# Antibody substitutions at the surface of venom protein 59.1

This site on venom protein 59.1, from the scorpion Lychas mucronatus, poses a mixed chemical problem. Its loops and strands present phenylalanines, leucines and isoleucines alongside exposed peptide groups, so a binder has to cover nonpolar surface while leaving polar atoms with hydrogen-bond partners.

Target sequence: EQECNCDKSCEPVKDCTFGTAMDKCGCCEVCAVGIGHFCGKFFNNAVCAEGLKCAKLGEGADGEALEICLRA

Starting antibody Fv: VH: QITLKESGPTLVKPTQTLTLTCSFSGFPLDIPGLEDGWIRQPPGKALEWLALIDSDDDKYHTTSLKTRLTISKDTSKNQVVLTMTNMDPVDTATYYCARGGGDFGPPWQGFMIWGQGTTVTVSS VL: ELVLTQPPSVSAAPGQKVTISCSGSSSNIGSNYVSWYQQLPGTAPKLLIYDNNKRPSGIPDRFSGSKSGTSATLGITGLQTGDEADYYCGTYDSSLNTFVFGGGTELTVL

Co-folded model of the target and the binder:
Amino acid sequence: EQECNCDKSCEPVKDCTFGTAMDKCGCCEVCAVGIGHFCGKFFNNAVCAEGLKCAKLGEGADGEALEICLRA
Amino acid sequence: QITLKESGPTLVKPTQTLTLTCSFSGFPLDIPGLEDGWIRQPPGKALEWLALIDSDDDKYHTTSLKTRLTISKDTSKNQVVLTMTNMDPVDTATYYCARGGGDFGPPWQGFMIWGQGTTVTVSS
Amino acid sequence: ELVLTQPPSVSAAPGQKVTISCSGSSSNIGSNYVSWYQQLPGTAPKLLIYDNNKRPSGIPDRFSGSKSGTSATLGITGLQTGDEADYYCGTYDSSLNTFVFGGGTELTVL
Repeated sequence: EQECNCDKSCEPVKDCTFGTAMDKCGCCEVCAVGIGHFCGKFFNNAVCAEGLKCAKLGEGADGEALEICLRA
Repeated sequence: QITLKESGPTLVKPTQTLTLTCSFSGFPLDIPGLEDGWIRQPPGKALEWLALIDSDDDKYHTTSLKTRLTISKDTSKNQVVLTMTNMDPVDTATYYCARGGGDFGPPWQGFMIWGQGTTVTVSS
Repeated sequence: ELVLTQPPSVSAAPGQKVTISCSGSSSNIGSNYVSWYQQLPGTAPKLLIYDNNKRPSGIPDRFSGSKSGTSATLGITGLQTGDEADYYCGTYDSSLNTFVFGGGTELTVL
């Protein structure tokens, strides 16, 4: 449903405390987020570090899925 | 729906101890990597961070009020509790609880979810 | 005196742009993520910007954040009367081992 577009240049990554991962579309390398960090669609499509998964906790007031990184 | 709600007395006398409770609905309190904190705001004044408790039960307090503040969790009730001793009229404020993501310290993401606040007046 | 310093107030006409500065030190803004909070009159604060420059879903892109050295900046373009609020920066301070808020900035849209 979400259309991916890899025509944009990637921002460089450095000093990634939780390592790197590919973004949702597989276009750019991004800094991953760690355990307990908010992730997923409502948080800039943030991607969890290796060994973690972006798990839904519930919904906010506007029906947005609130997701955080938990151990896989 | 995820909500945080502060509760406790709205009027306290000077020298009394204030106890405030933050109740969590829609998700469990004890989630790895999430932290819960308290912030106050005197009428017409700036936000002042008070205290935070992380998922490992480590506690952090604003330096100026450290000896007056206690923060704890009651996971059986899905609540975070703030206790503040020796209340004074200058402590009159709206008190908020809020939840933040990531371990406290860098890189911590800040307070993502806020309660609506409860107003406490300290008066004789 | 404040760990994080913000101008007490800023104002501009609808449609204009404002910036709100937040000045700190190497132990706070220089080393840690900055977050920004909007507090509309009579309401609780809400998260506006996190991780220096990221918006949660639902925050329009006319709100932006940036940081350089020990200072952070909130930018607001296309000002609307509904933007009248107090704005706070906040961050972790590594030397104090605490969170700190700036003193807040009252935005008036005239």

Every effect reported here rests on a computed assessment of a predicted complex, so neither structures nor outcomes are measured. Residues are numbered sequentially along each chain, without a standard antibody scheme. Each candidate adds a substitution to the running best, initially the starting Fv.

## Heavy-chain Gly102Phe

With Gly102Phe, predicted binding comes out far weaker than for the running best. This CDR-H3 glycine forms a backbone-to-backbone hydrogen bond with target Gly36. A phenyl ring may obstruct so close an approach, but the variant has no reliable modelled arrangement to confirm that. Glycine stays.

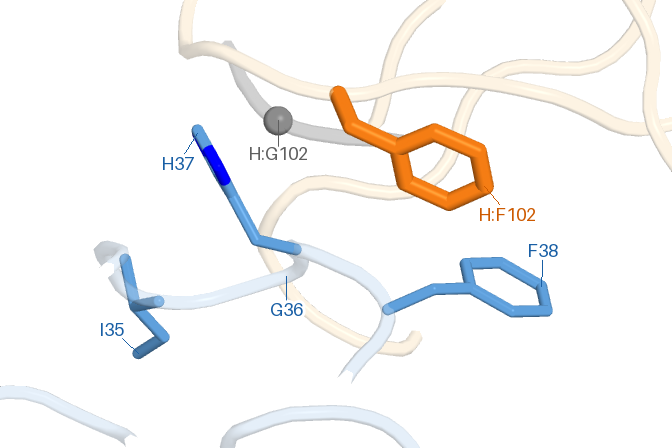
Heavy-chain Gly102Phe beside target Ile35, Gly36, His37 and Phe38, with the old side chain gray, the new one orange and target residues blue. Only one of the repeated predictions is pictured each time, with dashes for its possible hydrogen bonds; a bond that most other predictions lack is treated as absent in the text.

## Heavy-chain Gly100Arg

I'd call Gly100Arg a predicted loser for binding the target. The original CDR-H3 glycine only grazes target Phe38. A long, charged arginine may be hard to accommodate here, though the resulting complex is too uncertain to interpret. The substitution is dropped.

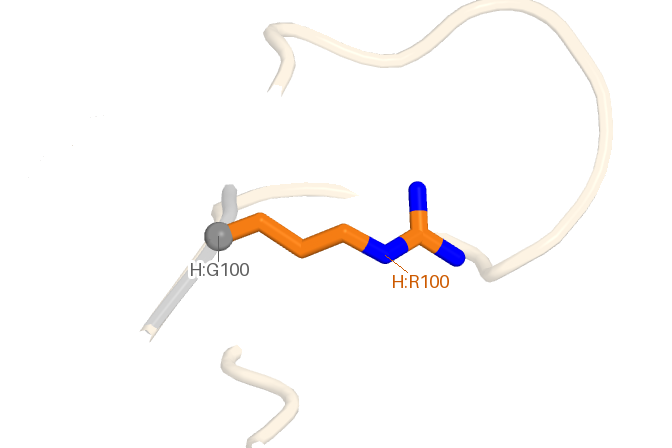
Heavy-chain Gly100Arg, with no target residue near enough to draw.

## Heavy-chain Pro107Ser

In the presence of Pro107Ser, predicted binding appears greatly enhanced. The CDR-H3 proline rests against target Thr17 and Phe18, and its backbone hydrogen-bonds to target His37. Serine keeps the Phe18 contact and the hydrogen bond but gives up Thr17, while heavy-chain Pro32 leaves target Ile35.

These losses do not explain the gain. Proline's ring restricts backbone rotation, so removing it may let the loop settle more comfortably. This candidate becomes the running best.

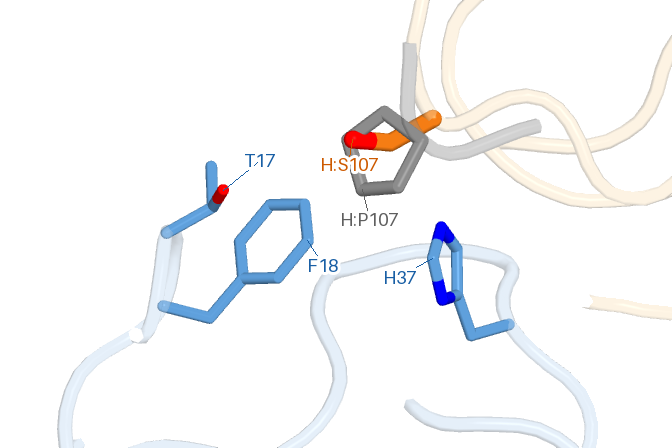
Heavy-chain Pro107Ser with target Thr17, Phe18 and His37.

## Light-chain Arg55Thr

In the Arg55Thr variant, the binder's modelled hold on the target is essentially unchanged. This CDR-L2 position hydrogen-bonds to target Asn44 through its backbone with either residue, which probably explains why losing the charge matters little. Arginine stays.

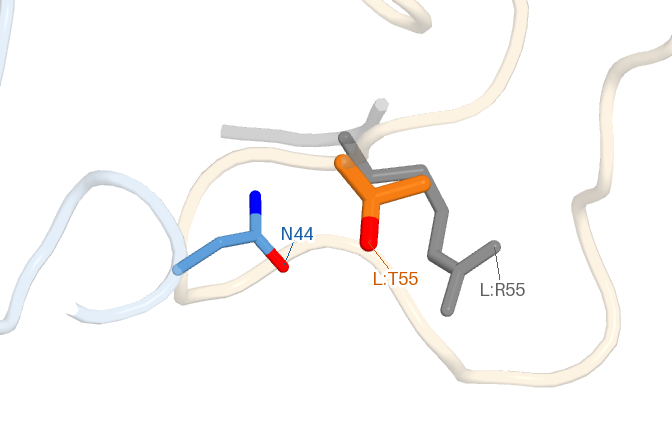
Light-chain Arg55Thr beside target Asn44.

## Heavy-chain Leu34Ser

With Leu34Ser, computed binding comes out slightly stronger than for the running best. The CDR-H1 leucine lies against target Phe38 and Ile68, whereas the small, polar serine has no persistent target contact. Elsewhere, light-chain Pro56 gains contact with target Phe42. A small adjustment across the interface may outweigh the lost nonpolar packing. Serine is carried forward.

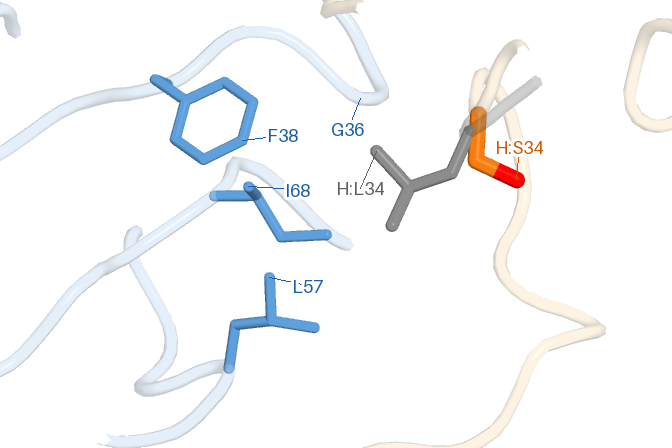
Heavy-chain Leu34Ser with target Gly36, Phe38, Leu57 and Ile68.

## Heavy-chain Gly100Val

I'd expect Gly100Val to be a loser for binding the target. Valine only brushes target Gly36 and Phe38, adding little to glycine's marginal contact. Heavy-chain Arg99 now meets target Phe38, but heavy-chain Ile2 loses its packing against target Glu59. Since arginine also fares worse at position 100, the loop may depend on glycine's small size or backbone freedom. Glycine is retained.

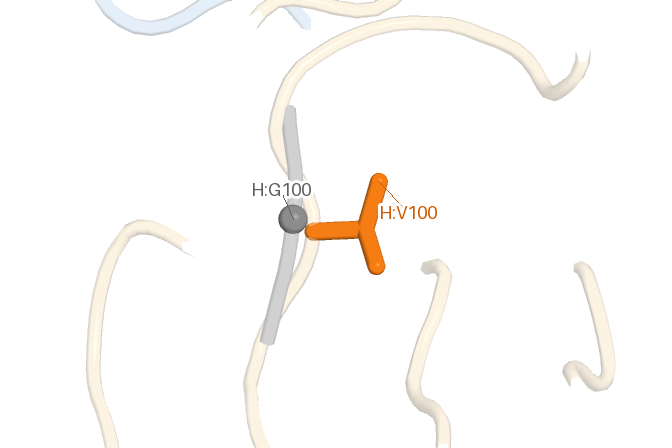
Heavy-chain Gly100Val, with no target residue close enough to show.

## Heavy-chain Phe27Trp

In the presence of Phe27Trp, modelled binding appears largely unaffected. The larger CDR-H1 ring keeps phenylalanine's contact with target Leu57 and also reaches target Phe38. Meanwhile, light-chain Lys54 loses target Asn44 and light-chain Pro56 loses target Phe42, so gains and losses may cancel. Phenylalanine stays.

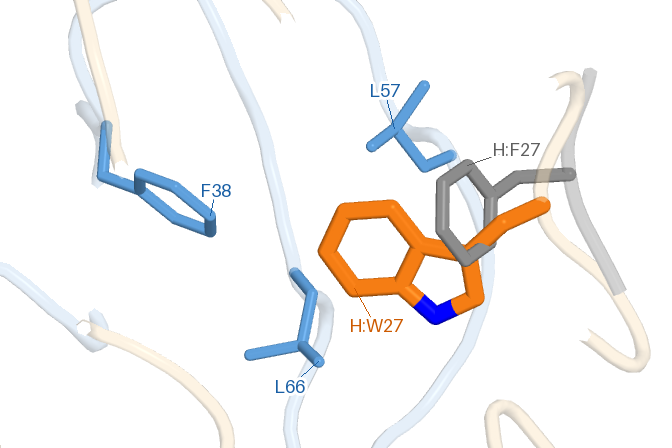
Heavy-chain Phe27Trp with target Phe38, Leu57 and Leu66.

## Heavy-chain Ser107Gly

In the Ser107Gly variant, the binder's predicted hold on the target is weaker. The backbone hydrogen bond to target His37 survives, but contact with target Phe18 disappears. Heavy-chain Gln109 gains a hydrogen bond to target His37, while heavy-chain Ile2 leaves target Leu57 and light-chain Pro56 leaves target Phe42.

Flexibility alone therefore seems insufficient. Serine may balance freedom from proline's ring with enough side chain to touch the target, and it is kept.

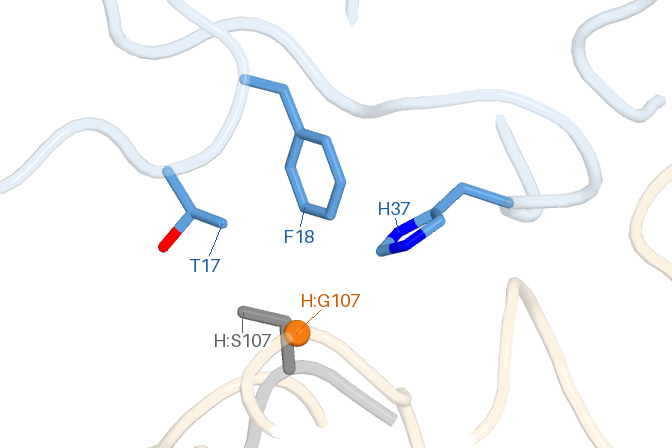
Heavy-chain Ser107Gly with target Thr17, Phe18 and His37.

## Heavy-chain Gly102Thr

With Gly102Thr, predicted binding comes out far weaker than for the running best. Threonine preserves the backbone bond to target Gly36 and adds both hydrogen bonding and packing there, but the binder shifts. Heavy-chain Ile2 leaves target Leu57 and Gly58 and takes over target Ala61 from heavy-chain Gln1, while heavy-chain Thr3 engages target Gly58 and Glu59.

Making room for a branched side chain seems to displace the wider interface, despite the richer local contacts. Glycine stays.

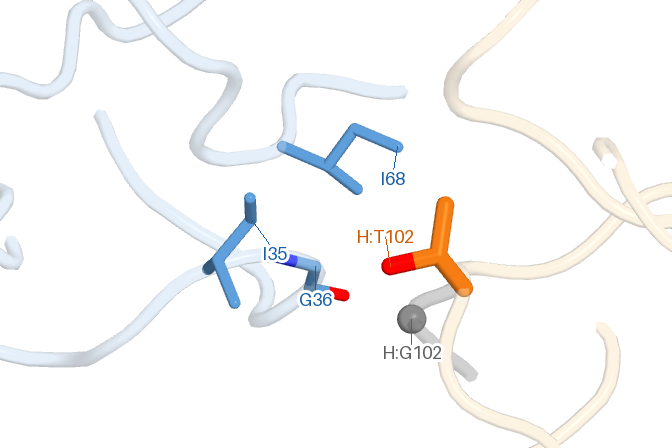
Heavy-chain Gly102Thr with target Ile35, Gly36 and Ile68, the old binder overlaid on the new pose.

## Light-chain Thr98Ile

I'd call Thr98Ile neutral for predicted binding. Neither residue at this CDR-L3 position makes lasting contact with the target, so the extra hydrophobicity has no obvious partner there. Heavy-chain Ile113 picks up target Leu66 without apparent benefit. The substitution is not kept.

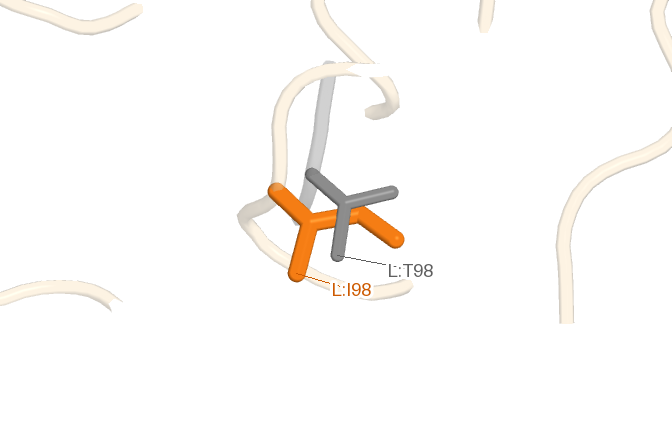
Light-chain Thr98Ile, with no target residue within drawing range.

## Heavy-chain Gly102His

In the presence of Gly102His, computed binding appears sharply diminished. Glycine's backbone pairs with target Gly36, whereas the histidine variant cannot be placed reliably on the target. Phenylalanine, threonine and histidine differ widely in chemistry, so their shared penalty suggests a lack of room or a backbone shape that favors glycine. The running best stands.

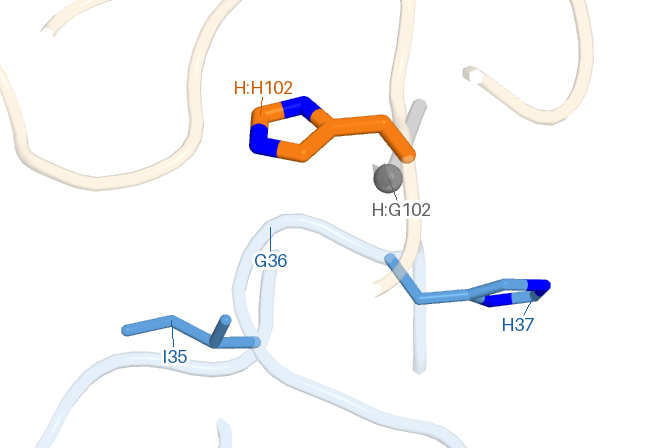
Heavy-chain Gly102His beside target Ile35, Gly36 and His37.

## Heavy-chain Ile113Phe

In the Ile113Phe variant, the binder's modelled hold is weaker. The CDR-H3 isoleucine sits against target Phe38, and phenylalanine extends to target Leu66 as well. However, packing is lost between heavy-chain Gln1 and target Ala61, heavy-chain Ile2 and target Glu59, and light-chain Lys54 and target Asn44. The bulkier ring may loosen the fit elsewhere. Isoleucine remains.

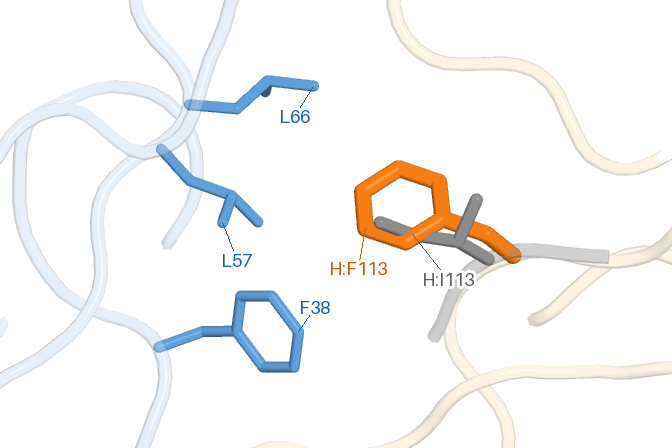
Heavy-chain Ile113Phe with target Phe38, Leu57 and Leu66.

## Light-chain Pro56Val

With Pro56Val, predicted binding comes out much weaker than for the running best. This CDR-L2 proline nestles against target Phe42 and Phe43, while valine merely skims Phe42. Heavy-chain Gln1 gains a hydrogen bond to the backbone of target Ala61, and heavy-chain Ile2 loses packing with target Glu59.

Proline rings often sit well against aromatic faces. Since valine is also nonpolar, shape and rigidity probably matter more than hydrophobicity alone. Proline is retained.

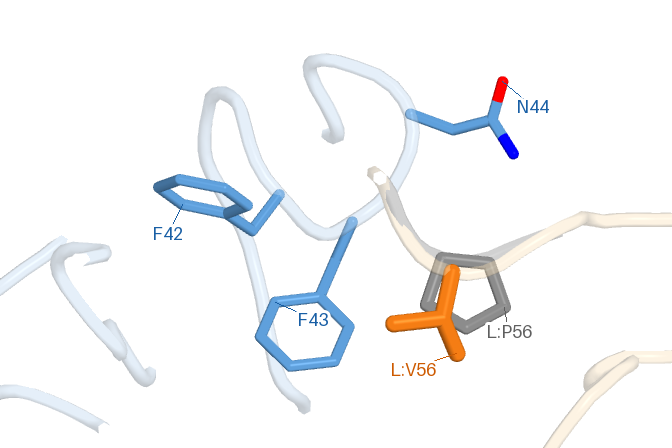
Light-chain Pro56Val with target Phe42, Phe43 and Asn44.

## Light-chain Pro56Glu

I'd call Pro56Glu a heavy loser for predicted binding. It replaces the ring that meets target Phe42 and Phe43 with a flexible, charged side chain. No dependable arrangement emerges, so the cause is uncertain, but the result again fits a need for proline's shape. The substitution is dropped.

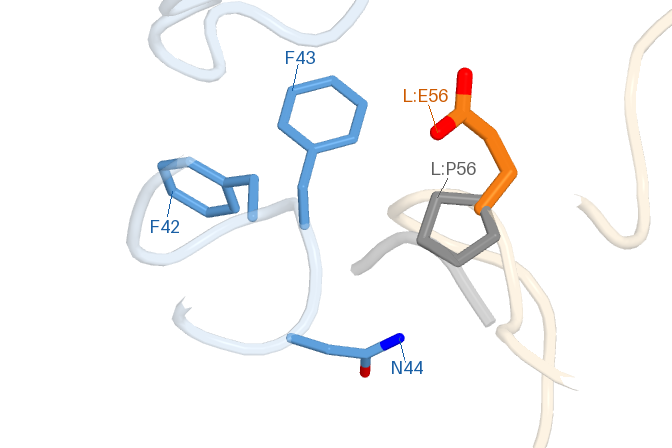
Light-chain Pro56Glu with target Phe42, Phe43 and Asn44.

## Light-chain Arg55Gln

In the presence of Arg55Gln, computed binding appears about the same. The backbone hydrogen bond to target Asn44 persists, although neighboring light-chain Lys54 loses contact with that residue. As with threonine, the backbone seems to do the work. Arginine stays.

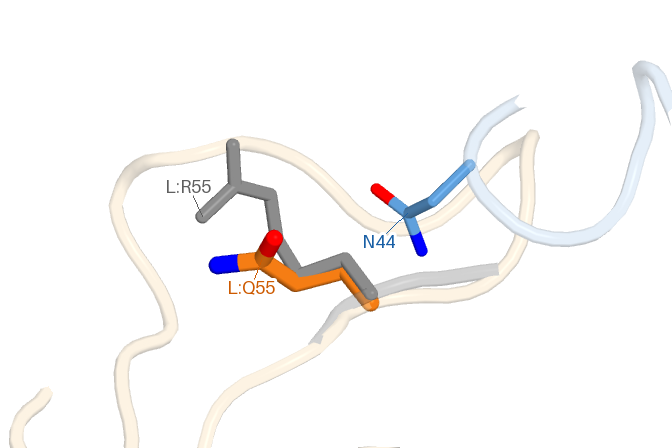
Light-chain Arg55Gln beside target Asn44.

## Heavy-chain Gly33Glu

In the Gly33Glu variant, the binder's predicted hold on the target is slightly stronger. The CDR-H1 glycine scarcely reaches target Ile35 and Gly36, whereas glutamate lies against target Ile35 and Leu70. Both partners are nonpolar, so the benefit may come from glutamate's methylene groups more than its charge. Light-chain Lys54 loses contact with target Asn44. The substitution is carried forward.

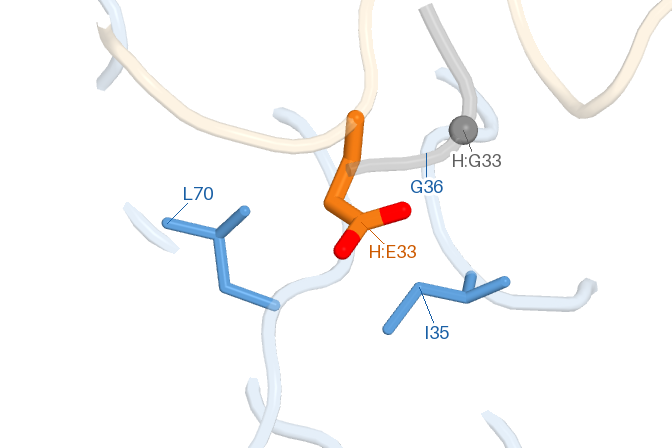
Heavy-chain Gly33Glu with target Ile35, Gly36 and Leu70.

## Heavy-chain Gly33Glu, Leu34Ser and Pro107Ser together

The best design overall carries these three substitutions and an unchanged light chain. Its interface is confidently modelled, and its predicted binding is far stronger than that of the starting Fv, with the largest step coming from Pro107Ser.

Final sequence: VH: QITLKESGPTLVKPTQTLTLTCSFSGFPLDIPESEDGWIRQPPGKALEWLALIDSDDDKYHTTSLKTRLTISKDTSKNQVVLTMTNMDPVDTATYYCARGGGDFGPSWQGFMIWGQGTTVTVSS VL: ELVLTQPPSVSAAPGQKVTISCSGSSSNIGSNYVSWYQQLPGTAPKLLIYDNNKRPSGIPDRFSGSKSGTSATLGITGLQTGDEADYYCGTYDSSLNTFVFGGGTELTVL

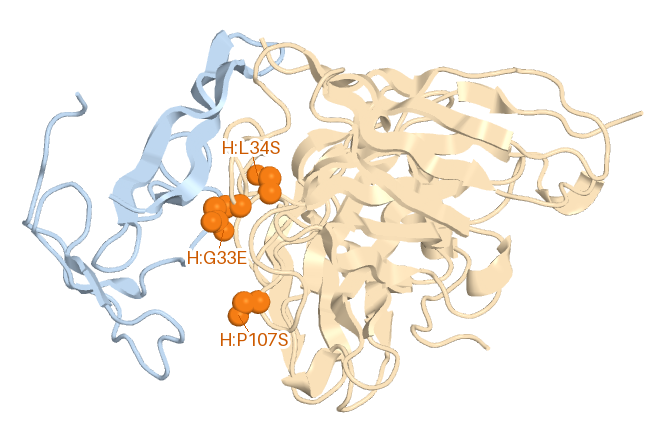
The whole final complex, with the target pale blue, the binder pale orange and side chains that differ from the start as orange spheres.

## What this target wants

The predictions favor a CDR-H3 that follows target Gly36, His37 and Phe38 closely, hydrogen-bonding through heavy-chain Gly102, Ser107 and Gln109. They prefer glycine at heavy-chain 100 and especially 102, and serine over proline or glycine at 107. Nonpolar heavy-chain Met112 and Ile113 cover target Phe38, with isoleucine preferred to phenylalanine at 113.

At target Phe42 and Phe43, the predictions strongly favor the compact ring of light-chain Pro56, flanked by light-chain Tyr50 and Ser57, which hydrogen-bond to the target backbone. Heavy-chain Ile2, Phe27 and Ile31 supply nonpolar cover for target Leu57, and Ile2 also pairs with the backbone of target Glu59. Of these supporting residues, only Phe27 is varied, and it tolerates tryptophan.

Smaller predicted gains come from a side chain at heavy-chain 33 that reaches target Ile35 and Leu70, and from serine at heavy-chain 34. Light-chain 55 and 98 tolerate the substitutions tried. The predictions argue against enlarging heavy-chain Gly100 or Gly102, replacing light-chain Pro56, or adding local contacts at the expense of the overall fit.